Q: What surface does this minibinder cover on its target, a MarR-family DNA-binding transcriptional regulator?

A: It lies across a group of strands, their adjoining loops and the start of a helix, where acidic side chains surround a small nonpolar patch.

Q: The target sequence is: MTGIHQAASAASDQAAWSQVLALHTYVERQLAQALQRKHGVGLSEYRALEHLARAADGELRMQELADRVGLGQSSVTRLVGRLDTAGFVVRDLCPDDKRGVYAVITDEGRRRYAAARGTYGEVLSSALNTAGGDSALARTVHALRSGA

The starting binder is: MRIIVRAIRDTGGVPEEIIERILRLAAEELAKLESGRWQPVHIKVKYPDRVVVGRIIGKREGNTAILSLRGAFVRPLTPEEQ

The two are predicted to dock like this:
Amino acid sequence: MTGIHQAASAASDQAAWSQVLALHTYVERQLAQALQRKHGVGLSEYRALEHLARAADGELRMQELADRVGLGQSSVTRLVGRLDTAGFVVRDLCPDDKRGVYAVITDEGRRRYAAARGTYGEVLSSALNTAGGDSALARTVHALRSGA
Amino acid sequence: MRIIVRAIRDTGGVPEEIIERILRLAAEELAKLESGRWQPVHIKVKYPDRVVVGRIIGKREGNTAILSLRGAFVRPLTPEEQ
């Protein structure tokens, strides 16, 4: 062993990060496409429904939902508005509860999430299998699956 | 009006008879509407020393009220309620 430690370079880090971004972009595109085609929901809509369905009471404050989905306040407001129009979520401003506005999942929202969840799992696995066969992405996919 | 209760959550120690009253009152509020959409319904039951609040989502389908109690809690009277 030479005892010389090679420091990571900015170019090496940029190349590694580009591989992560490429995998992320590919997978999210596959998920979004399949969810829209089969279930009429976008990927962010699916993730919002998932977080609400997993919440103990089927509800989250709007700011907490925003944080969990990774969206700004204006974006989560528009997202929840679309879900409300579709009948999957209700916005609730309770006068006696000053902690703000809640997003509350409906029975229809739970059913849509349950139906979409199967598609999500199948498409995610298929997208990772395909990416695992790509020489540029295979190491990233392997690292992800081995750490699970 | 027929009442279907899909869920009762977070009753906050509120007695069952008061929870049942809250759900009946929520169905009465929904009966005033023709909507088939889910909507929030807030019920307040005032007692001499406290208010019991029920937080509900509900939907009217024909002559049926479909209700989920999201939670109930007790709060003090406001000055206006005293």
């Amino acid at each position: 062993m030479t005892g010389i430690h090679q420091a990571a370079s900015a170019a090496s880090d940029q190349a590694a990060w580009s591989q992560v971004l490429a995998l992320h972009t590919y997978v999210e595109r596959q998920l979004a496409q399949a969810l829209q085609r089969k279930h009429g929901v976008g990927l962010s809509e699916y993730r919002a429904l998932e977080h609400l369905a997993r919440a103990a009471d089927g509800e989250l404050r709007m700011q907490e939902l925003a944080d969990r989905v990774g969206l700004g306040q204006s974006s989560v407001t528009r997202l929840v508005g679309r879900l409300d129009t579709a009948g999957f979520v209700v916005r609730d401003l309770c006068p006696d509860d000053k902690r703000g506005v809640y997003a509350v999942i409906t029975d229809e929202g739970r059913r849509r999430y349950a139906a979409a969840r199967g598609t999500y799992g199948e498409v995610l696995s298929s997208a990772l299998n395909t990416a695992g066969g790509d020489s540029a992405l295979a190491r990233t996919v392997h690292a992800l699956r081995s750490g699970a | 009006m027929r009442i279907i209760v899909r869920a009762i959550r977070d009753t906050g120690g509120v007695p069952e008879e008061i929870i049942e009253r809250i759900l009946r009152l929520a169905a009465e509020e929904l009966a005033k509407l023709e909507s088939g959409r889910w909507q929030p319904v807030h019920i307040k039951v005032k007692y001499p020393d406290r208010v019991v609040v029920g937080r509900i989502i509900g939907k009217r389908e024909g002559n049926t009220a479909i209700l989920s109690l999201r939670g109930a809690f007790v709060r003090p009277l406001t000055p206006e309620e005293q």

What kind of evidence is there?

A: Every structure and every effect on binding comes from a computer prediction, not a measurement.

Q: What is the expected outcome of the binder swaps V51E/V53T?

A: Probably unchanged binding, so the starting design stays the baseline. Both sit on strand 3, where position 51 makes no lasting target contact as either residue. Val53 rests against target Asp96, whereas Thr53 only grazes it. Binder Arg75 also loses its packing and salt bridge with that aspartate, at no evident cost.

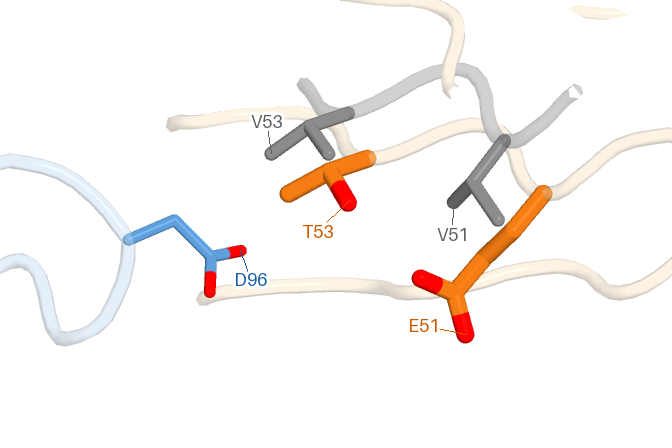
V51E/V53T with target Asp96, showing old side chains in gray, new ones in orange and target residues in blue. These views use one predicted model apiece and draw its polar contacts as dashes; a bond that most other predictions lack is treated as absent in the text.

Q: Relative to the baseline, is the R70W variant tighter or looser?

A: Much looser, by prediction. The binder's loop residue Arg70 forms salt bridges with target Glu59 and Asp92 and leans on Val104. With tryptophan, no reliable placement emerges. A bulky, rigid ring may fit this partly polar spot poorly.

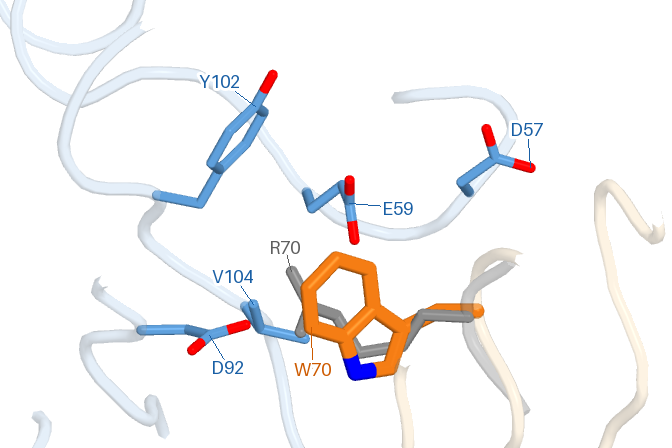
R70W with target Asp57, Glu59, Asp92, Tyr102 and Val104.

Q: What is the verdict on R37T/P40Y?

A: Predicted to be strongly detrimental. Binder Arg37, in a loop, holds target Asp84 by a salt bridge and a backbone hydrogen bond, while binder Pro40, on strand 2, sits against target Val90 and Asp92. The variant's contacts are uncertain, and either the lost charge or the rigid ring could be responsible.

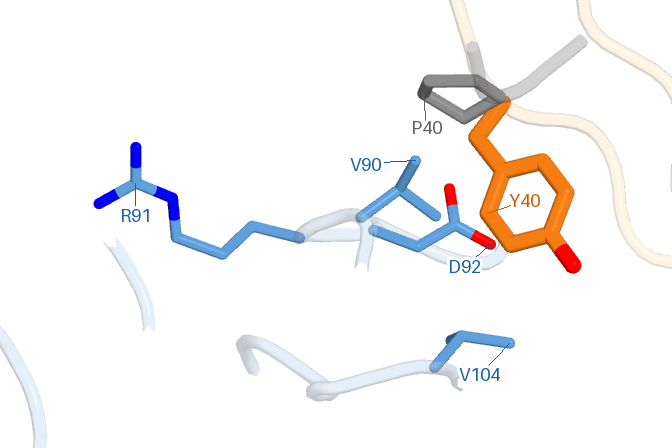
P40Y with target Val90, Arg91, Asp92 and Val104.

Q: Is binding gained or reduced with R37H/H42N?

A: Reduced in the prediction, with no dependable bound arrangement. Binder His42, on strand 2, hydrogen-bonds to target Asp92 and touches Cys94. Asparagine may not reach as well, and histidine probably cannot replace Arg37's salt bridge, but the two effects cannot be separated.

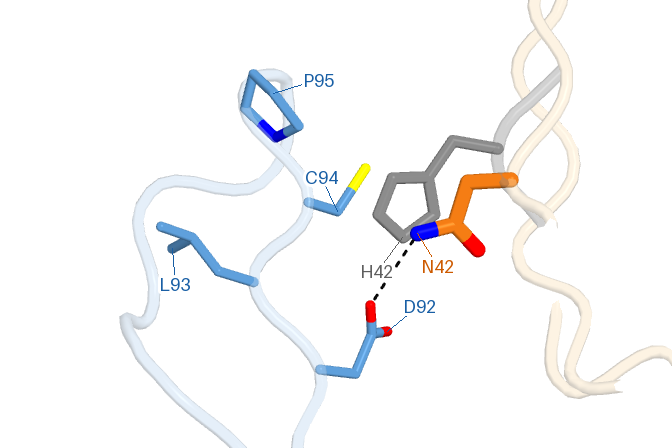
H42N with target Asp92, Leu93, Cys94 and Pro95.

Q: What outcome is expected from R70Q?

A: Much improved binding is predicted, and this becomes the baseline. Glutamine gives up arginine's salt bridges but hydrogen-bonds to target Glu59 and the Asp57 backbone, still touching Val104. Binder His42 gains packing against target Asp92, and binder Arg55 against target Tyr102. Binder Glu61 also no longer sits near the like-charged target Glu108. The shorter, flexible side chain may let the surrounding interface settle better.

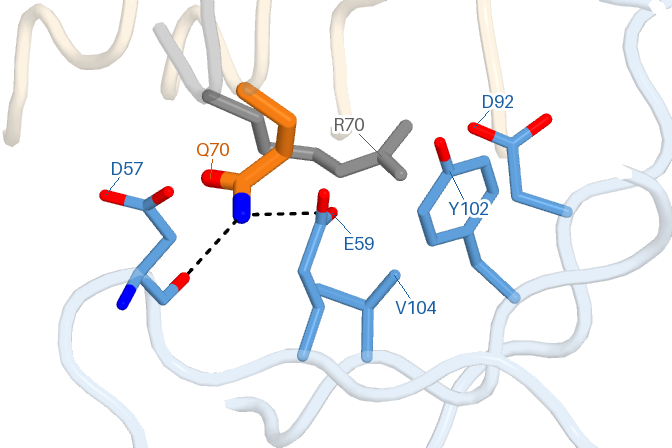
R70Q with target Asp57, Glu59, Asp92, Tyr102 and Val104.

Q: Is I18T/S35D tighter or looser than that baseline?

A: Tighter, as computed, and both swaps carry forward. Neither position 18 in helix 1 nor position 35 in a loop steadily touches the target, before or after. Binder Asp10 is no longer close to target Asp57, perhaps easing repulsion, while binder His42 loses its new packing. The contacts do not clearly explain the gain.

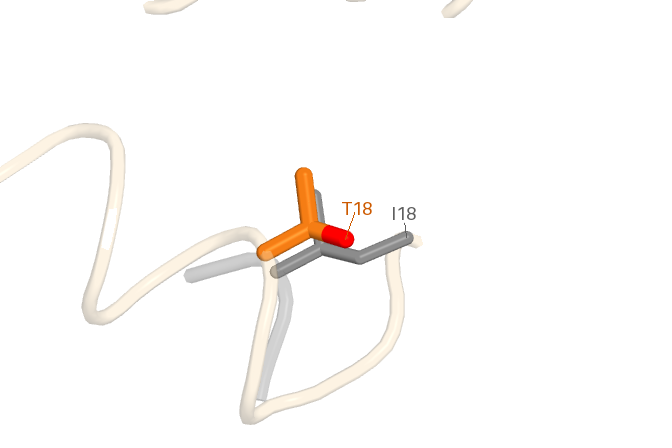
I18T, with no target residue near enough to draw.

Q: What is the verdict on E16P/Q39L/G71E?

A: Highly detrimental, by prediction, leaving the binder's placement unresolved. In the baseline, Glu16 in helix 1 and Gly71 in a loop make no stable target contact, and Gln39 on strand 2 just brushes target Val90. Proline might disturb the helix, or the acidic surface might repel the new glutamate.

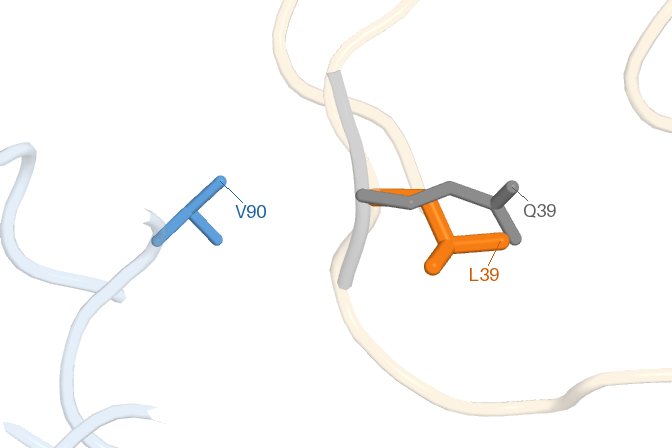
Q39L with target Val90.

Q: Does R37K/H42L/F73H gain or lose binding?

A: It is predicted to lose a great deal, and its contacts cannot be trusted. In the baseline, Arg37 reaches target Asp84 and Thr85, and binder Phe73, on strand 5, lies against target Asp96 and Asp97. Lysine keeps the charge but has fewer hydrogen-bonding options, histidine offers a smaller ring, and leucine cannot make His42's hydrogen bond to target Asp92. Any of these could matter.

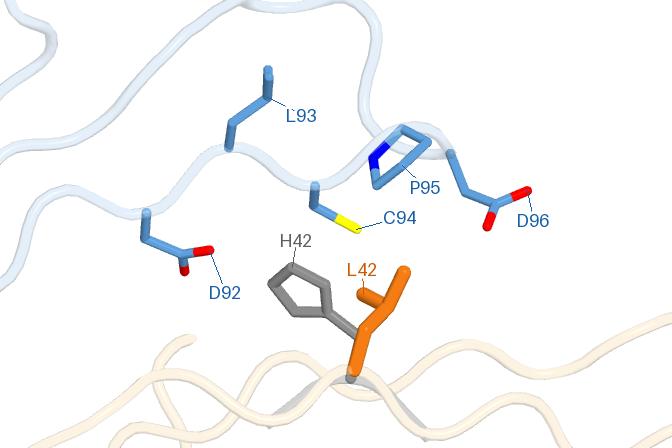
H42L with target Asp92, Leu93, Cys94, Pro95 and Asp96.

Q: What should be expected of Q39H/Q70M?

A: Probably unchanged binding, so the baseline stands. Position 39 still only skims target Val90. Met70 trades glutamine's hydrogen bonds for packing against target Glu59 and keeps contact with Val104. Binder His42 regains packing with target Asp92, while binder Arg55 nears the like-charged target Arg99. Size and flexibility may matter more at position 70 than hydrogen bonding does.

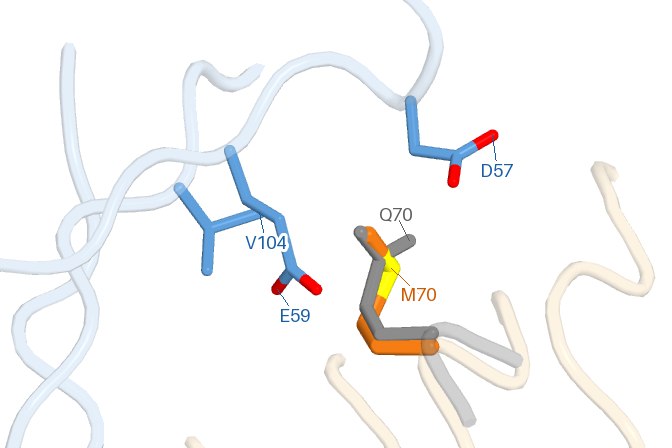
Q70M with target Asp57, Glu59 and Val104.

Q: Is P40L/K44A a tighter or a looser binder?

A: Far looser, as modelled, with no convincing complex. On strand 2, leucine replaces the proline lying against target Val90 and Asp92, and alanine removes a lysine that hardly reaches target Asp96. A changed fit or weaker charge attraction is plausible, but neither swap is isolated.

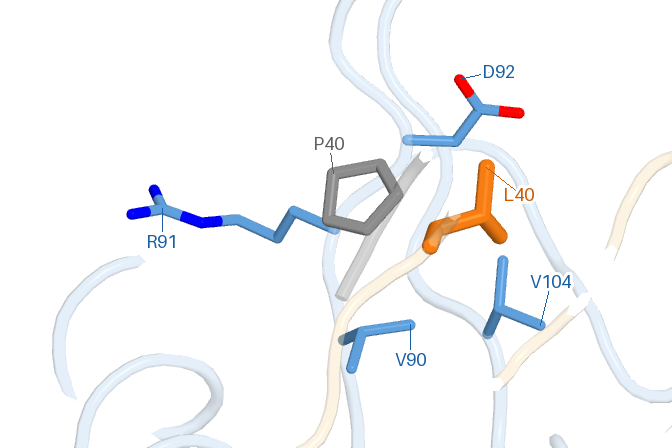
P40L with target Val90, Arg91, Asp92 and Val104.

Q: And the verdict on R37Q/K44R?

A: Computed as severely detrimental, with the new contacts uncertain. Glutamine cannot keep binder Arg37's salt bridge to target Asp84, while Arg44 preserves the charge near target Asp96 in a larger group. Each variant replacing Arg37 so far fares worse, though always alongside other swaps.

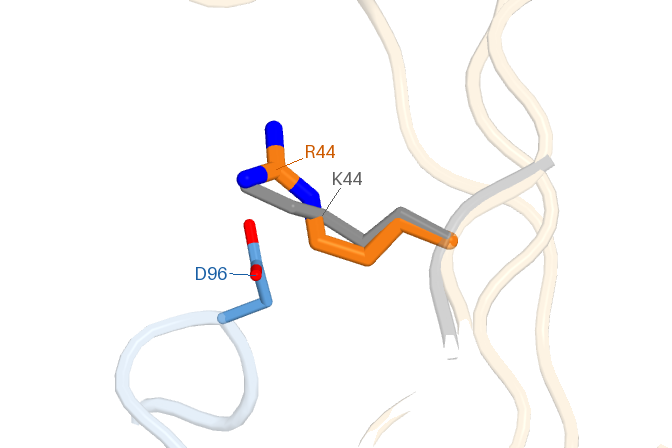
K44R with target Asp96.

Q: Is binding gained or reduced with L30V/Q70I/F73Y?

A: Greatly reduced, by prediction, with no clear way of docking. Binder Leu30, in helix 1, has no lasting target contact, but shrinking it could affect the fold. Branched isoleucine cannot make Gln70's hydrogen bonds to target Asp57 and Glu59, and may fit less easily than methionine. Tyr73 adds a hydroxyl to the ring beside target Asp96 and Asp97. No single swap can be blamed.

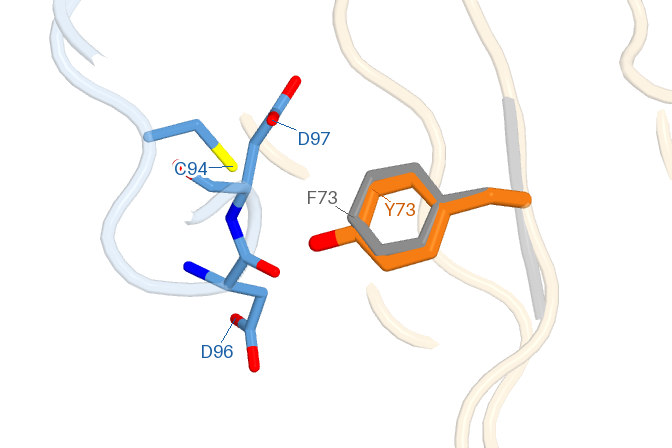
F73Y with target Cys94, Asp96 and Asp97.

Q: What is the expected outcome of R75Y?

A: Sharply diminished binding, in a prediction that finds no secure placement. Binder Arg75, on strand 5, lies against target Asp96 and forms a salt bridge that tyrosine cannot. Yet V51E/V53T loses that bridge without evident harm, so the ring's shape or the loss of positive charge may matter more than the bridge itself.

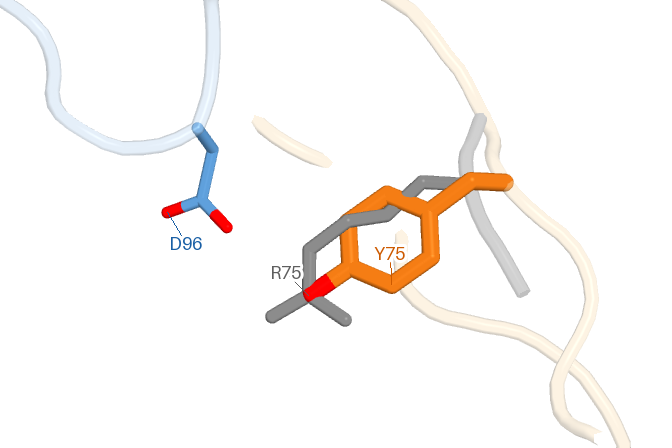
R75Y with target Asp96.

Q: Relative to the baseline, is P40M/I57L/G71P tighter or looser?

A: Tighter, as predicted, and all three swaps join the baseline. Met40 keeps proline's contact with target Asp92 but not Val90. Leu57, on strand 3, covers target Val90 and Val104 as isoleucine does. Pro71 rests against target Asp57 and Glu59, where glycine has no regular contact. Binder Arg9 gains a salt bridge and a backbone hydrogen bond to target Asp57, while binder Arg55 loses its packing with target Cys94 and Tyr102. Proline may usefully stiffen the loop, but the gain belongs to the three swaps together.

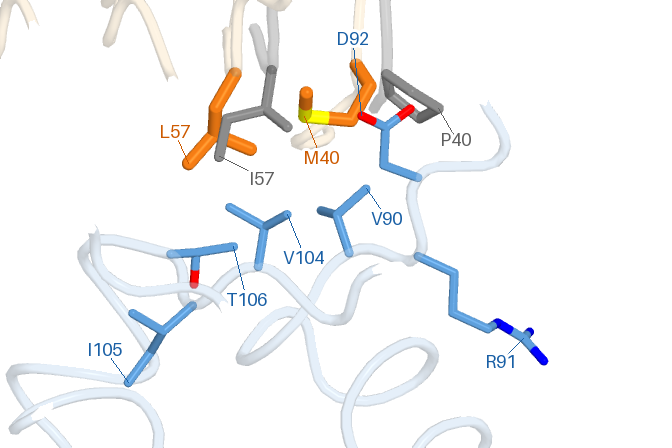
I57L and P40M with target Val90, Arg91, Asp92, Val104, Ile105 and Thr106.

Q: What is the verdict on L57H/F73Y?

A: Very detrimental, as modelled. His57 still touches target Val104 but loses Val90. Tyr73 keeps phenylalanine's packing against target Asp96, Asp97 and Arg99, and adds hydrogen bonds to the backbone of Asp96 and Lys98. Binder Arg9 loses its hydrogen bond to target Asp57, and binder Pro71 its contact with target Glu59. A polar ring may suit the valine patch poorly, though tyrosine, present in two poor variants, could also contribute.

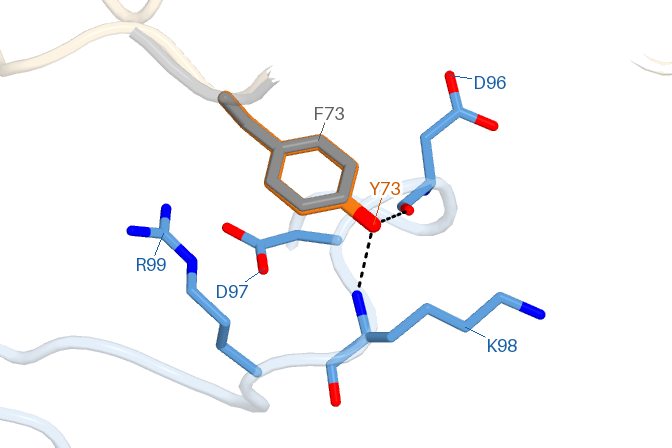
F73Y with target Asp96, Asp97, Lys98 and Arg99.

Q: Is binding gained or reduced with R9Y/F73W?

A: Neither; it is predicted to be about the same, so the baseline stays. Tyr9, in a loop, still lies against target Asp57 but lacks arginine's salt bridge and hydrogen bond. Trp73 leaves phenylalanine's partners for target Asp92, Leu93, Cys94 and Tyr102, and binder Leu57 gains contact with target Thr106. The new packing may offset the lost polar contacts.

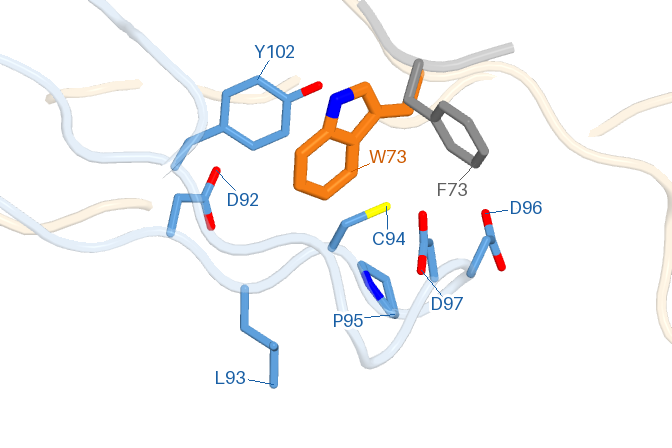
F73W with target Asp92, Leu93, Cys94, Pro95, Asp96, Asp97 and Tyr102.

Q: Which design is best overall?

A: The one carrying I18T/S35D/P40M/I57L/R70Q/G71P. It is predicted to bind far better than the starting design, with a confidently modelled interface.

Its sequence is: MRIIVRAIRDTGGVPEETIERILRLAAEELAKLEDGRWQMVHIKVKYPDRVVVGRILGKREGNTAILSLQPAFVRPLTPEEQ

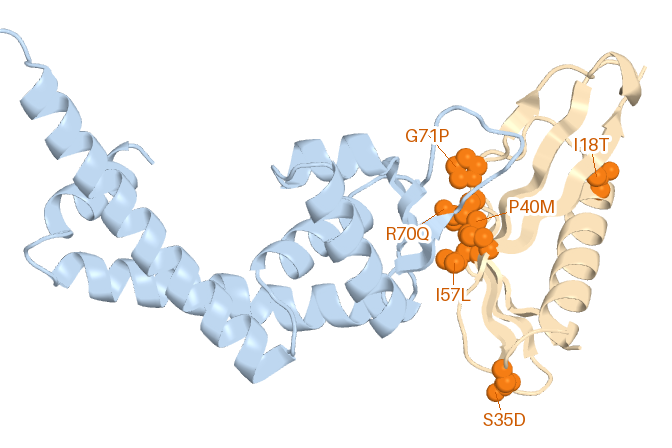
The whole final complex, with the target in pale blue, the binder in pale orange and side chains that differ from the start as orange spheres.

Q: What does this target want from a binder?

A: The predictions favor a nonpolar center ringed by positive charges and hydrogen-bond donors. Binder leucine or isoleucine at 57 covers target Val90 and Val104, while binder Met40 and His42 meet target Asp92. Binder Trp38 lies along target Thr106 to Glu108, and binder Phe73 against the target's Asp96 loop. Position 70 does best with a medium-sized, unbranched, neutral side chain, glutamine or apparently methionine, and proline at 71 adds packing.

Around these, binder Arg6 pairs with target Asp107, Arg9 with target Asp57, Arg55 with target Glu59 and Asp92, Lys59 with target Glu108, and Lys44 and Arg75 with target Asp96. More salt bridges are not always better, as R70Q shows.

The predictions most clearly disfavor tryptophan at 70 and tyrosine at 75. With less certainty, because the swaps come in groups, they also argue against replacing Arg37 or His42, and against leucine or tyrosine at 40, histidine at 57, glutamate at 71, and tyrosine or histidine at 73.